The target is a Protein Smg homolog from Gammaproteobacteria, possibly a single domain of it. Its binding site is a largely helical surface of hydrophobic and aromatic side chains, edged by acidic residues and loops.

Target sequence: MKENVLDVLMYLFETYIDADEEPEPNQNVLRGELVRAGFGSTEIDRALDWLDGLTENHDSLAFHPQTDSSTRVYSDVERERLDSHARGFILYLEQIGILSPTQREILVDRLLALESPDIDVEQIKWVVLMVLFSQPGQEMAYARMEDLVFEENTGLIH

The starting binder, an 87-residue minibinder: NNDDDDEEKLRFLRPLLVLVVLYFSKKIMKDGVEFDEEEIDRLARKWVRRVFRKAGVDDEEYEEEAIERIKFNVKFFQRLRRRMKRQ

This is the structural model for those sequences.
């Protein structure tokens, strides 16, 4: 995965949250700091939009037409970015209860918003953790994520 | 009117809280930094309090709740990292 979004956000953290000074909080101030740091406007737009998209009200994204009550149907654009391996992993996370249908839709939306050509399982796991954080009451999903990672890392394939 | 201002403050607050968690996740998962429990408590309190102040949200109960949620996530990231094998 390209890390331009993450690089922009880490610079923002260091200059806005970890700094002792209290500038006026608004997006124009944040944008100005990122421009002065040498980030391109496209990089800035992607990073700020990505961050905002994790925390917005997703009621409109939560509604997925019931064209298939058990399986999510992916559009051509989504399939271009999420190969069969990625889509299967997302389905698995939903099946084992890590993701609700609403959280799956947030995840897909945020993965596409990274605009990276290579979305792999490790990146999906990372974005899932950000989605879970952005919502309250996810203790069971976190526990299941830990179990999944433990099974992958013990070398016991059973 | 005041309700509208409070909602706008919360819309500003939430991305900043995510940014704190993103920082921790990068340091732990990408950079291999390990924080002890006292350090996690100190940094989470420091940054969450700053975030609430910058957003203009004056809600002590919510602030403490946010601190505990971030500490939970940071400890979770560290457990995940420890379970991941490195050769």
């Amino acid at each position: 995965m390209k890390e331009n979004v993450l690089d922009v956000l880490m610079y923002l953290f260091e200059t806005y949250i970890d700094a002792d000074e209290e500038p006026e909080p608004n997006q124009n101030v944040l944008r100005g700091e990122l421009v002065r740091a040498g980030f391109g406007s496209t990089e800035i737009d992607r990073a700020l939009d990505w961050l905002d998209g994790l925390t917005e009200n997703h009621d409109s994204l939560a509604f997925h037409p019931q064209t298939d009550s058990s399986t999510r149907v992916y559009s051509d654009v989504e399939r271009e970015r999420l190969d069969s391996h990625a889509r299967g992993f997302i389905l698995y996370l939903e099946q084992i209860g890590i993701l609700s249908p609403t959280q799956r839709e947030i995840l897909v939306d945020r993965l596409l918003a990274l605009e990276s050509p290579d979305i792999d399982v490790e990146q999906i796991k990372w974005v899932v953790l950000m989605v879970l954080f952005s919502q309250p009451g996810q203790e069971m999903a976190y526990a299941r994520m830990e179990d999944l990672v433990f099974e992958e890392n013990t070398g016991l394939i059973h | 009117n005041n309700d509208d201002d409070d909602e706008e403050k919360l819309r500003f607050l939430r991305p900043l809280l995510v940014l704190v968690v993103l920082y921790f996740s990068k340091k732990i998962m990408k950079d291999g930094v390990e924080f002890d429990e006292e350090e996690i408590d100190r940094l989470a309190r420091k940054w969450v309090r700053r975030v609430f102040r910058k957003a203009g949200v004056d809600d002590e109960e919510y602030e403490e709740e946010a601190i505990e949620r971030i500490k939970f996530n940071v400890k979770f990231f560290q457990r995940l990292r420890r379970r991941m094998k490195r050769q």

All structures and outcomes here are computed, and none has been confirmed by experiment. Mutations are always in the binder, and each variant is compared with the template, the best design so far.

Q: How would valine 20 to asparagine and arginine 50 to alanine change engagement with the target? Val20 packs against target Phe13 and Ile17, and Arg50 hydrogen-bonds to the backbone of target Ile17 and Asp18.

A: Predicted engagement weakens sharply, and no reliable bound structure emerges. Asparagine brings a polar group to a greasy patch and alanine cannot make the side-chain hydrogen bonds, so either could be responsible.

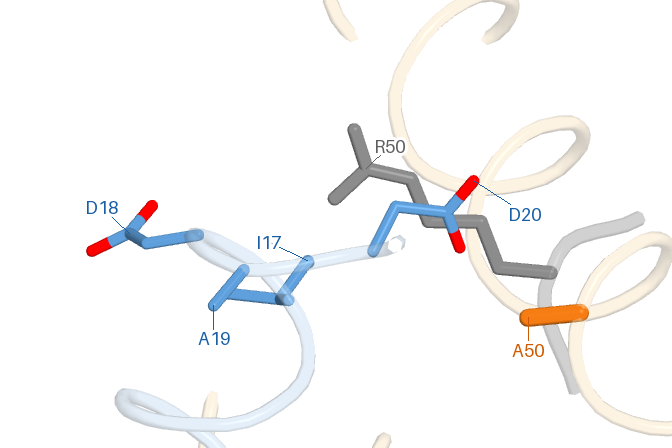
Arginine 50 to alanine beside target Ile17, Asp18 and Asp20, with the old side chain gray, the new one orange and target residues blue. In every panel, a dashed line is a polar contact in that particular model; a bond that most other predictions lack is treated as absent in the text.

Q: What happens to affinity with proline 15 to lysine and phenylalanine 76 to leucine? Pro15 rests on target Leu51 and Thr55, and Phe76 on target Leu129, Tyr142 and Glu146.

A: Predicted affinity holds about steady, so the template stays. Lys15 adds a salt bridge to target Asp52, while the binder shifts and Leu76 meets target Ile98 instead. A gain at one position may offset a loss at the other.

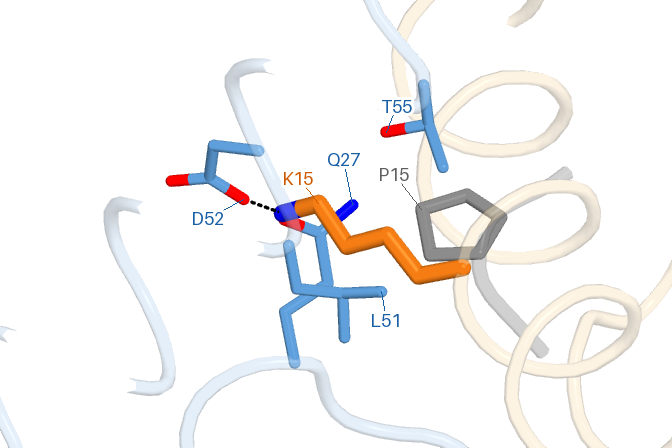
Proline 15 to lysine near target Leu51, Asp52 and Thr55.

Q: Would tryptophan 47 to tyrosine and asparagine 73 to aspartate be worth keeping? Trp47 touches target Phe13, Ile17 and Asp18, hydrogen-bonding to the last. Asn73 touches target Phe133 and hydrogen-bonds to target Tyr142.

A: Not especially; modelled binding barely changes. Tyr47 reproduces tryptophan's contacts, probably because it too offers a ring and a hydrogen-bond donor. Asp73 keeps only its packing on target Tyr142.

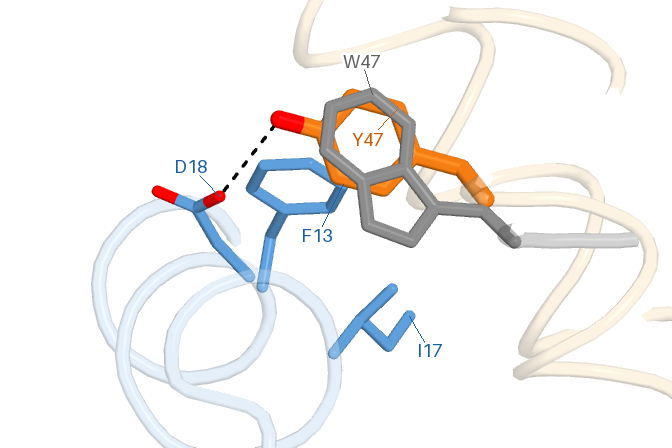
Tryptophan 47 to tyrosine beside target Phe13, Ile17 and Asp18.

Q: What do valine 18 to tyrosine and leucine 22 to methionine do to affinity? Val18 contacts target Leu51 and Phe133, and Leu22 contacts target Trp50, Trp126 and Met130.

A: They lower it in the prediction. Tyr18 also reaches target Leu54, Thr55 and Ser134, and Met22 turns toward target Leu6, Leu9 and Met10. The binder moves, and its Ser25 loses a hydrogen bond to target Trp126, suggesting that the longer side chains disturb the first helix's seating.

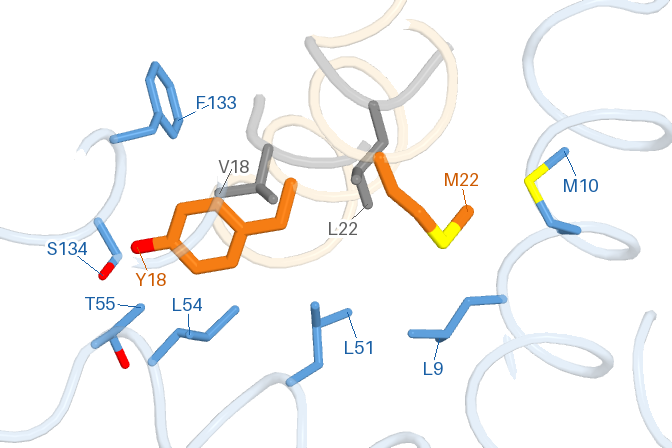
Valine 18 to tyrosine and leucine 22 to methionine among target Leu9, Met10, Leu51 and Phe133.

Q: Would tyrosine 23 to leucine with arginine 50 to alanine be a step backward? Tyr23 lies against target Met10 and Phe13, and Arg50 bonds to the backbone of target Ile17 and Asp18.

A: Yes, predicted binding worsens greatly, with no trustworthy placement of the binder. Both variants carrying Ala50 fare this way, which casts suspicion on it, though losing the ring of Tyr23 could also matter.

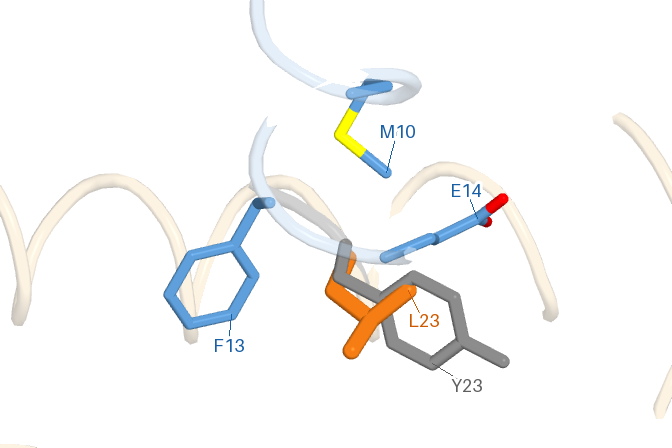
Tyrosine 23 to leucine near target Met10, Phe13 and Glu14.

Q: How would leucine 19 to aspartate and leucine 80 to valine change engagement? Leu19 nestles among target Leu9, Leu12, Phe13 and Ile17, and Leu80 meets target Glu146 and Val149.

A: Computed engagement is far weaker, and the complex cannot be modelled with confidence. Burying a carboxylate among hydrophobic residues is the likelier cause, although the shorter Val80 may contribute.

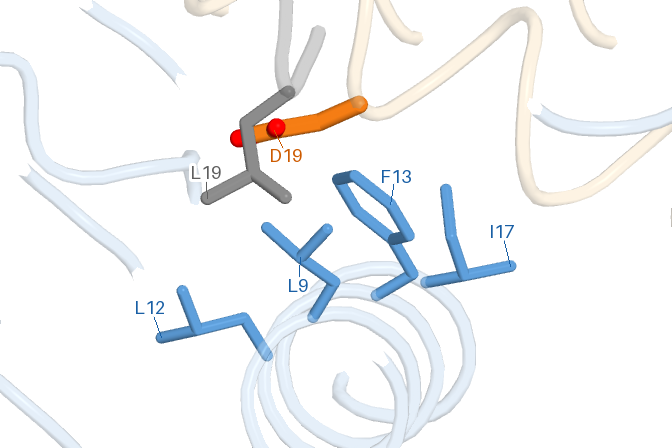
Leucine 19 to aspartate among target Leu9, Leu12, Phe13 and Ile17.

Q: What happens to affinity with proline 15 to lysine and leucine 22 to valine? Pro15 touches target Leu51 and Thr55, and Leu22 touches target Trp50, Trp126 and Met130.

A: Predicted affinity rises, and both mutations enter the template. Lys15 again pairs with target Asp52, while Val22 settles against target Leu9, Met10 and Met130. The charge pair and a more compact side chain may both help; lysine's earlier appearance, with another partner, brought no net gain.

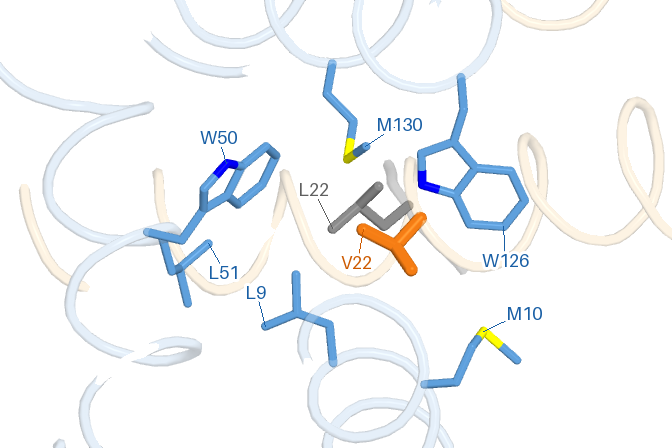
Leucine 22 to valine amid target Leu9, Met10, Trp50, Trp126 and Met130.

Q: Would arginine 69 to lysine and asparagine 73 to isoleucine be worth keeping? Arg69 hydrogen-bonds to the backbone of target Phe133, and both residues pack against and hydrogen-bond to target Tyr142.

A: No, modelled binding declines. Lys69 keeps the bond to target Phe133, and Ile73 adds packing on target Leu129 and Phe133, but neither bonds to target Tyr142. That loss may matter, although Asp73 gave up its bond without an evident net cost.

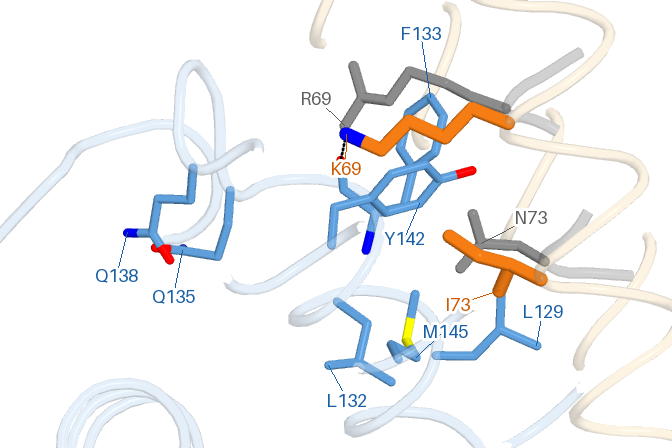
Arginine 69 to lysine and asparagine 73 to isoleucine near target Leu129, Phe133 and Tyr142.

Q: What do leucine 16 to tyrosine and valine 21 to leucine do to affinity? Leu16 only grazes target Ile17, and Val21 sits on target Met130 and Phe133.

A: They raise predicted affinity, and this variant becomes the template. The binder's new Tyr16 spans target Tyr16, Ile17 and Pro23, while Leu21 keeps valine's partners. Both may fill spare room, but their shares cannot be separated.

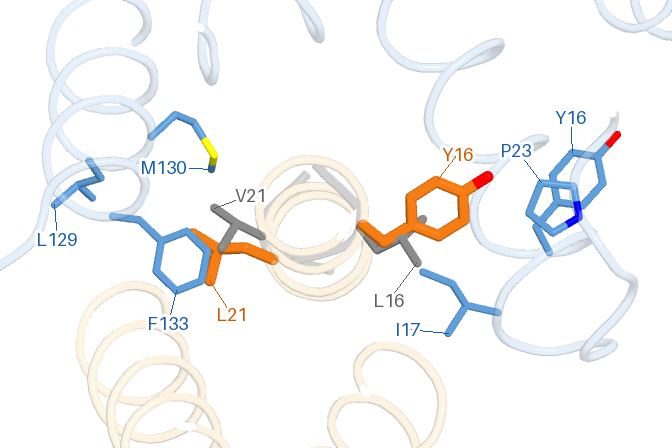
Leucine 16 to tyrosine and valine 21 to leucine with target Tyr16, Ile17, Pro23, Met130 and Phe133.

Q: Would lysine 54 to glycine and arginine 83 to tyrosine be a step backward? Lys54 forms salt bridges with target Asp20 and Glu22 and bonds to the nearby backbone. Arg83 leans on target Val149 and Asn153.

A: Yes, predicted binding is much worse. Gly54 merely brushes target Glu22 and Pro23, and Tyr83 moves to target Glu152 and Ile157. Releasing the acidic loop is a plausible cause, and glycine may also loosen the binder's second helix.

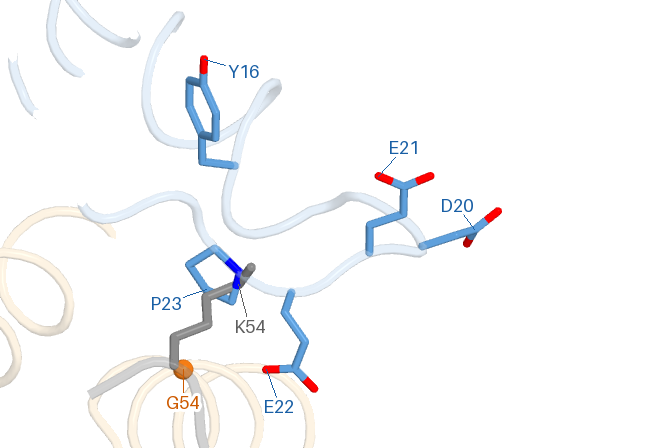
Lysine 54 to glycine beside target Tyr16, Asp20, Glu21 and Glu22.

Q: How would arginine 69 to tyrosine and arginine 79 to methionine change engagement? Arg69 bonds to the backbone of target Phe133 and Gln135, and Arg79 forms a salt bridge with target Glu146.

A: Modelled engagement weakens greatly. Tyr69 lies on target Phe133 and Tyr142, and Met79 on target Val149 and Asn153. This new packing apparently cannot replace the lost polar links.

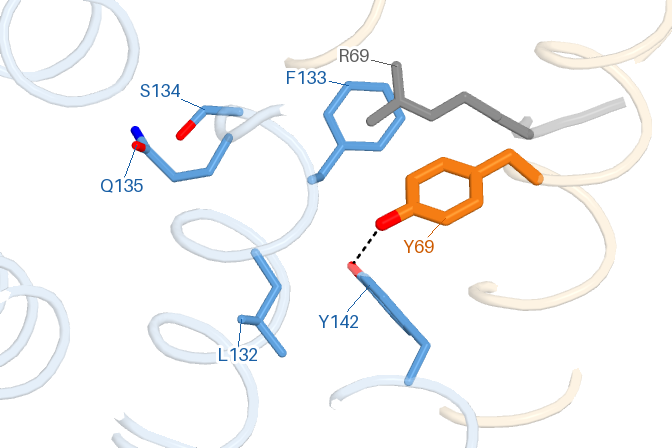
Arginine 69 to tyrosine near target Phe133, Gln135 and Tyr142.

Q: What happens to affinity with arginine 53 to isoleucine and lysine 54 to glutamine? Both original residues form salt bridges with target Asp20, and Lys54 also pairs with target Glu22.

A: Predicted affinity falls steeply. Ile53 makes no lasting contact, while Gln54 keeps a bond to the backbone of target Tyr16 and touches target Pro23. As with Gly54, the result suggests that this acidic loop needs positive charge opposite it.

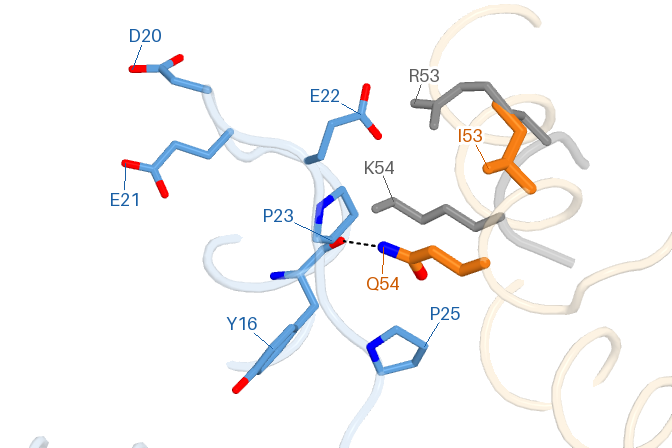
Arginine 53 to isoleucine and lysine 54 to glutamine facing target Asp20, Glu22 and Pro23.

Q: Would arginine 50 to lysine and methionine 84 to leucine be worth keeping? Arg50 bonds to the backbone of target Ile17 and Asp18 and now pairs with target Asp20. Met84 just skims target Glu122.

A: No, computed binding declines. Lys50 bonds to the backbone of target Ile17 and Ala19, but both it and binder Arg53 lose their bridges to target Asp20, and Leu84 has no stable partner. Arginine's broad guanidinium group may hold backbone and carboxylate together better than lysine's amine.

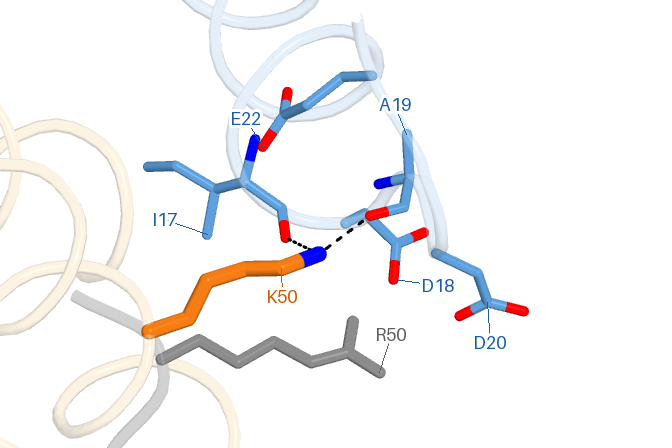
Arginine 50 to lysine beside target Ile17, Asp18, Ala19 and Asp20.

Q: What do leucine 21 to phenylalanine and arginine 53 to lysine do to affinity? Leu21 packs against target Met130 and Phe133, and Arg53 pairs with target Asp20.

A: They lower predicted affinity. Phe21 additionally reaches target Leu129, but Lys53 makes no persistent contact and binder Lys54 loses its bridge to target Glu22. A looser hold on the loop, or crowding by the ring, could explain it.

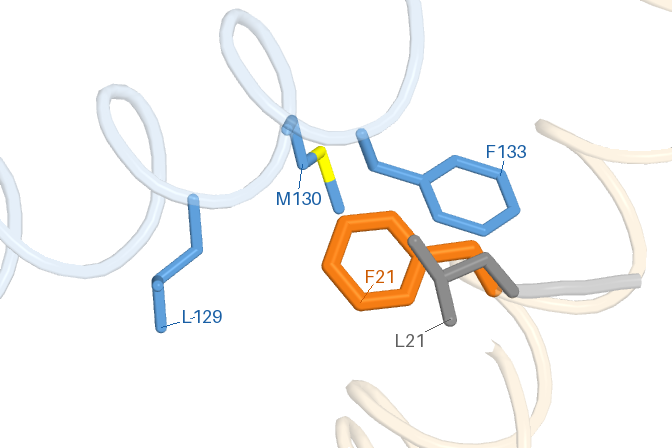
Leucine 21 to phenylalanine against target Leu129, Met130 and Phe133.

Q: Would leucine 17 to phenylalanine and serine 25 to valine be a step backward? Leu17 touches target Phe133, and Ser25 hydrogen-bonds to target Trp126.

A: No, the prediction is more like standing still, and the template stays. Phe17 still meets target Phe133, and Val25 packs against target Trp126, so hydrophobic contact may stand in for that hydrogen bond.

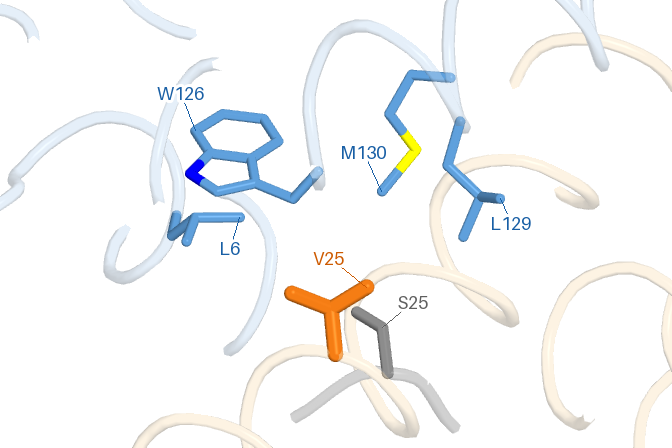
Serine 25 to valine near target Trp126, Leu129 and Met130.

Q: How would phenylalanine 72 to glutamine and leucine 80 to phenylalanine change engagement? Phe72 rests on target Tyr142, and Leu80 on target Val149.

A: Predicted engagement is essentially unchanged, so neither is adopted. Gln72 scarcely reaches target Tyr142, while Phe80 finds target Leu93, Lys125, Leu129 and Met145. Packing gained at one spot may balance packing lost at the other.

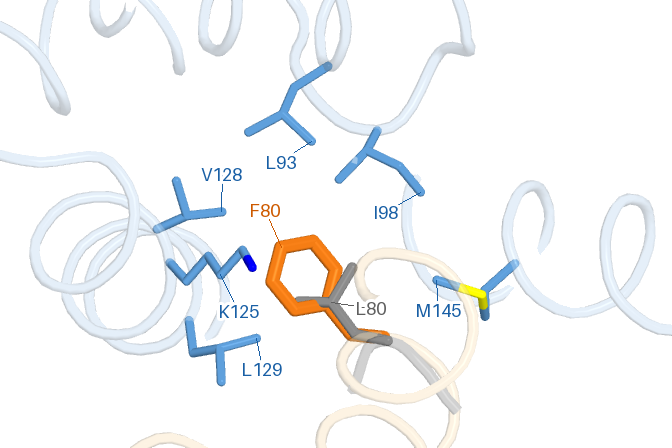
Leucine 80 to phenylalanine near target Leu93, Lys125, Leu129 and Met145, with the old binder laid onto the new pose.

Q: What happens to affinity with lysine 15 to alanine and arginine 79 to lysine? Lys15 touches target Leu51 and Thr55 and pairs with target Asp52, while Arg79 pairs with target Glu146.

A: Predicted affinity drops sharply. Ala15 retains only target Leu51, whereas Lys79 keeps its salt bridge and touches target Phe150. This points toward the loss of Lys15, without isolating it.

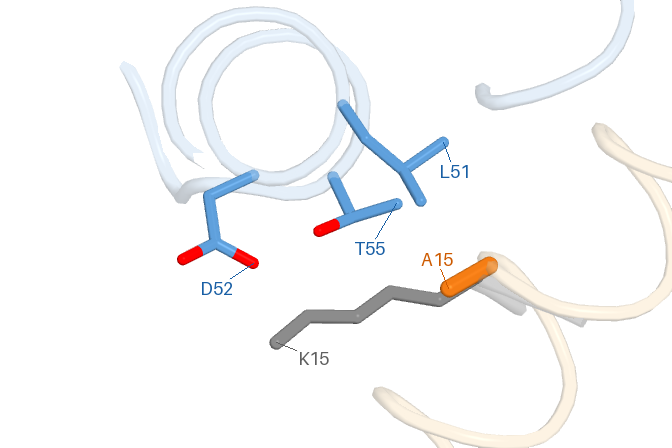
Lysine 15 to alanine beside target Leu51, Asp52 and Thr55.

Q: Would tyrosine 16 to histidine and leucine 19 to valine be worth keeping? Binder Tyr16 covers target Tyr16, Ile17 and Pro23, and Leu19 contacts target Leu9, Leu12, Ile17 and Leu51.

A: No, modelled binding declines greatly. His16 holds only target Ile17, and Val19 trades target Leu9 for Phe13. The smaller side chains probably fill this surface less well, and binder Lys54 also loses contacts with target Asp20.

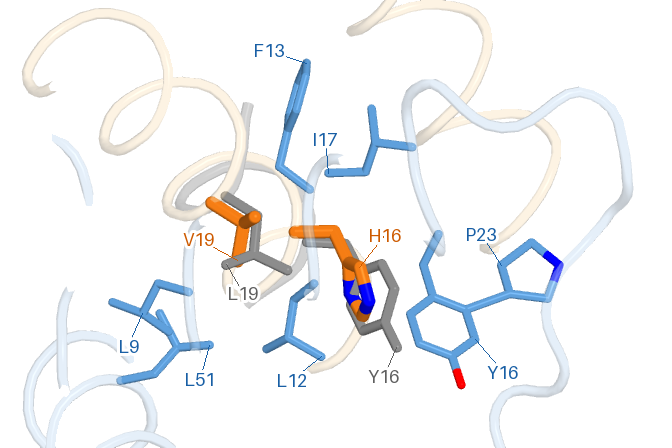
Tyrosine 16 to histidine and leucine 19 to valine among target Leu9, Phe13, Tyr16, Ile17 and Pro23.

The best design overall carries proline 15 to lysine, leucine 16 to tyrosine, valine 21 to leucine and leucine 22 to valine, all in the first helix. It is predicted to bind far better than the starting binder, with a confidently modelled interface.

Final sequence: NNDDDDEEKLRFLRKYLVLVLVYFSKKIMKDGVEFDEEEIDRLARKWVRRVFRKAGVDDEEYEEEAIERIKFNVKFFQRLRRRMKRQ

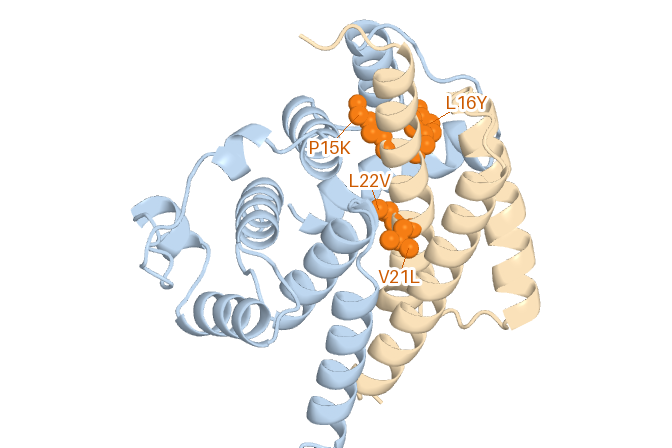
The final complex, with the target pale blue, the binder pale orange and side chains that differ from the start as orange spheres.

The predictions favor a hydrophobic first helix with well-matched side chains: binder Tyr16 over target Ile17 and Pro23, Leu19 among target Leu9 and Leu12, Leu21 on target Met130 and Phe133, and compact valines at 18, 20 and 22. Around this core they favor positive charge, with binder Lys15 at target Asp52, Arg50, Arg53 and Lys54 along the acidic loop, and Arg79 at target Glu146. Binder Arg69 adds hydrogen bonds to the target backbone around Phe133.

Binder positions 17, 25, 47, 72 and 80 appear more forgiving. Because mutations come in pairs, individual effects remain inferences, but the predictions argue against polar groups at 19 or 20, extra length at both 18 and 22, removing the positive charges, or assuming that lysine can replace arginine.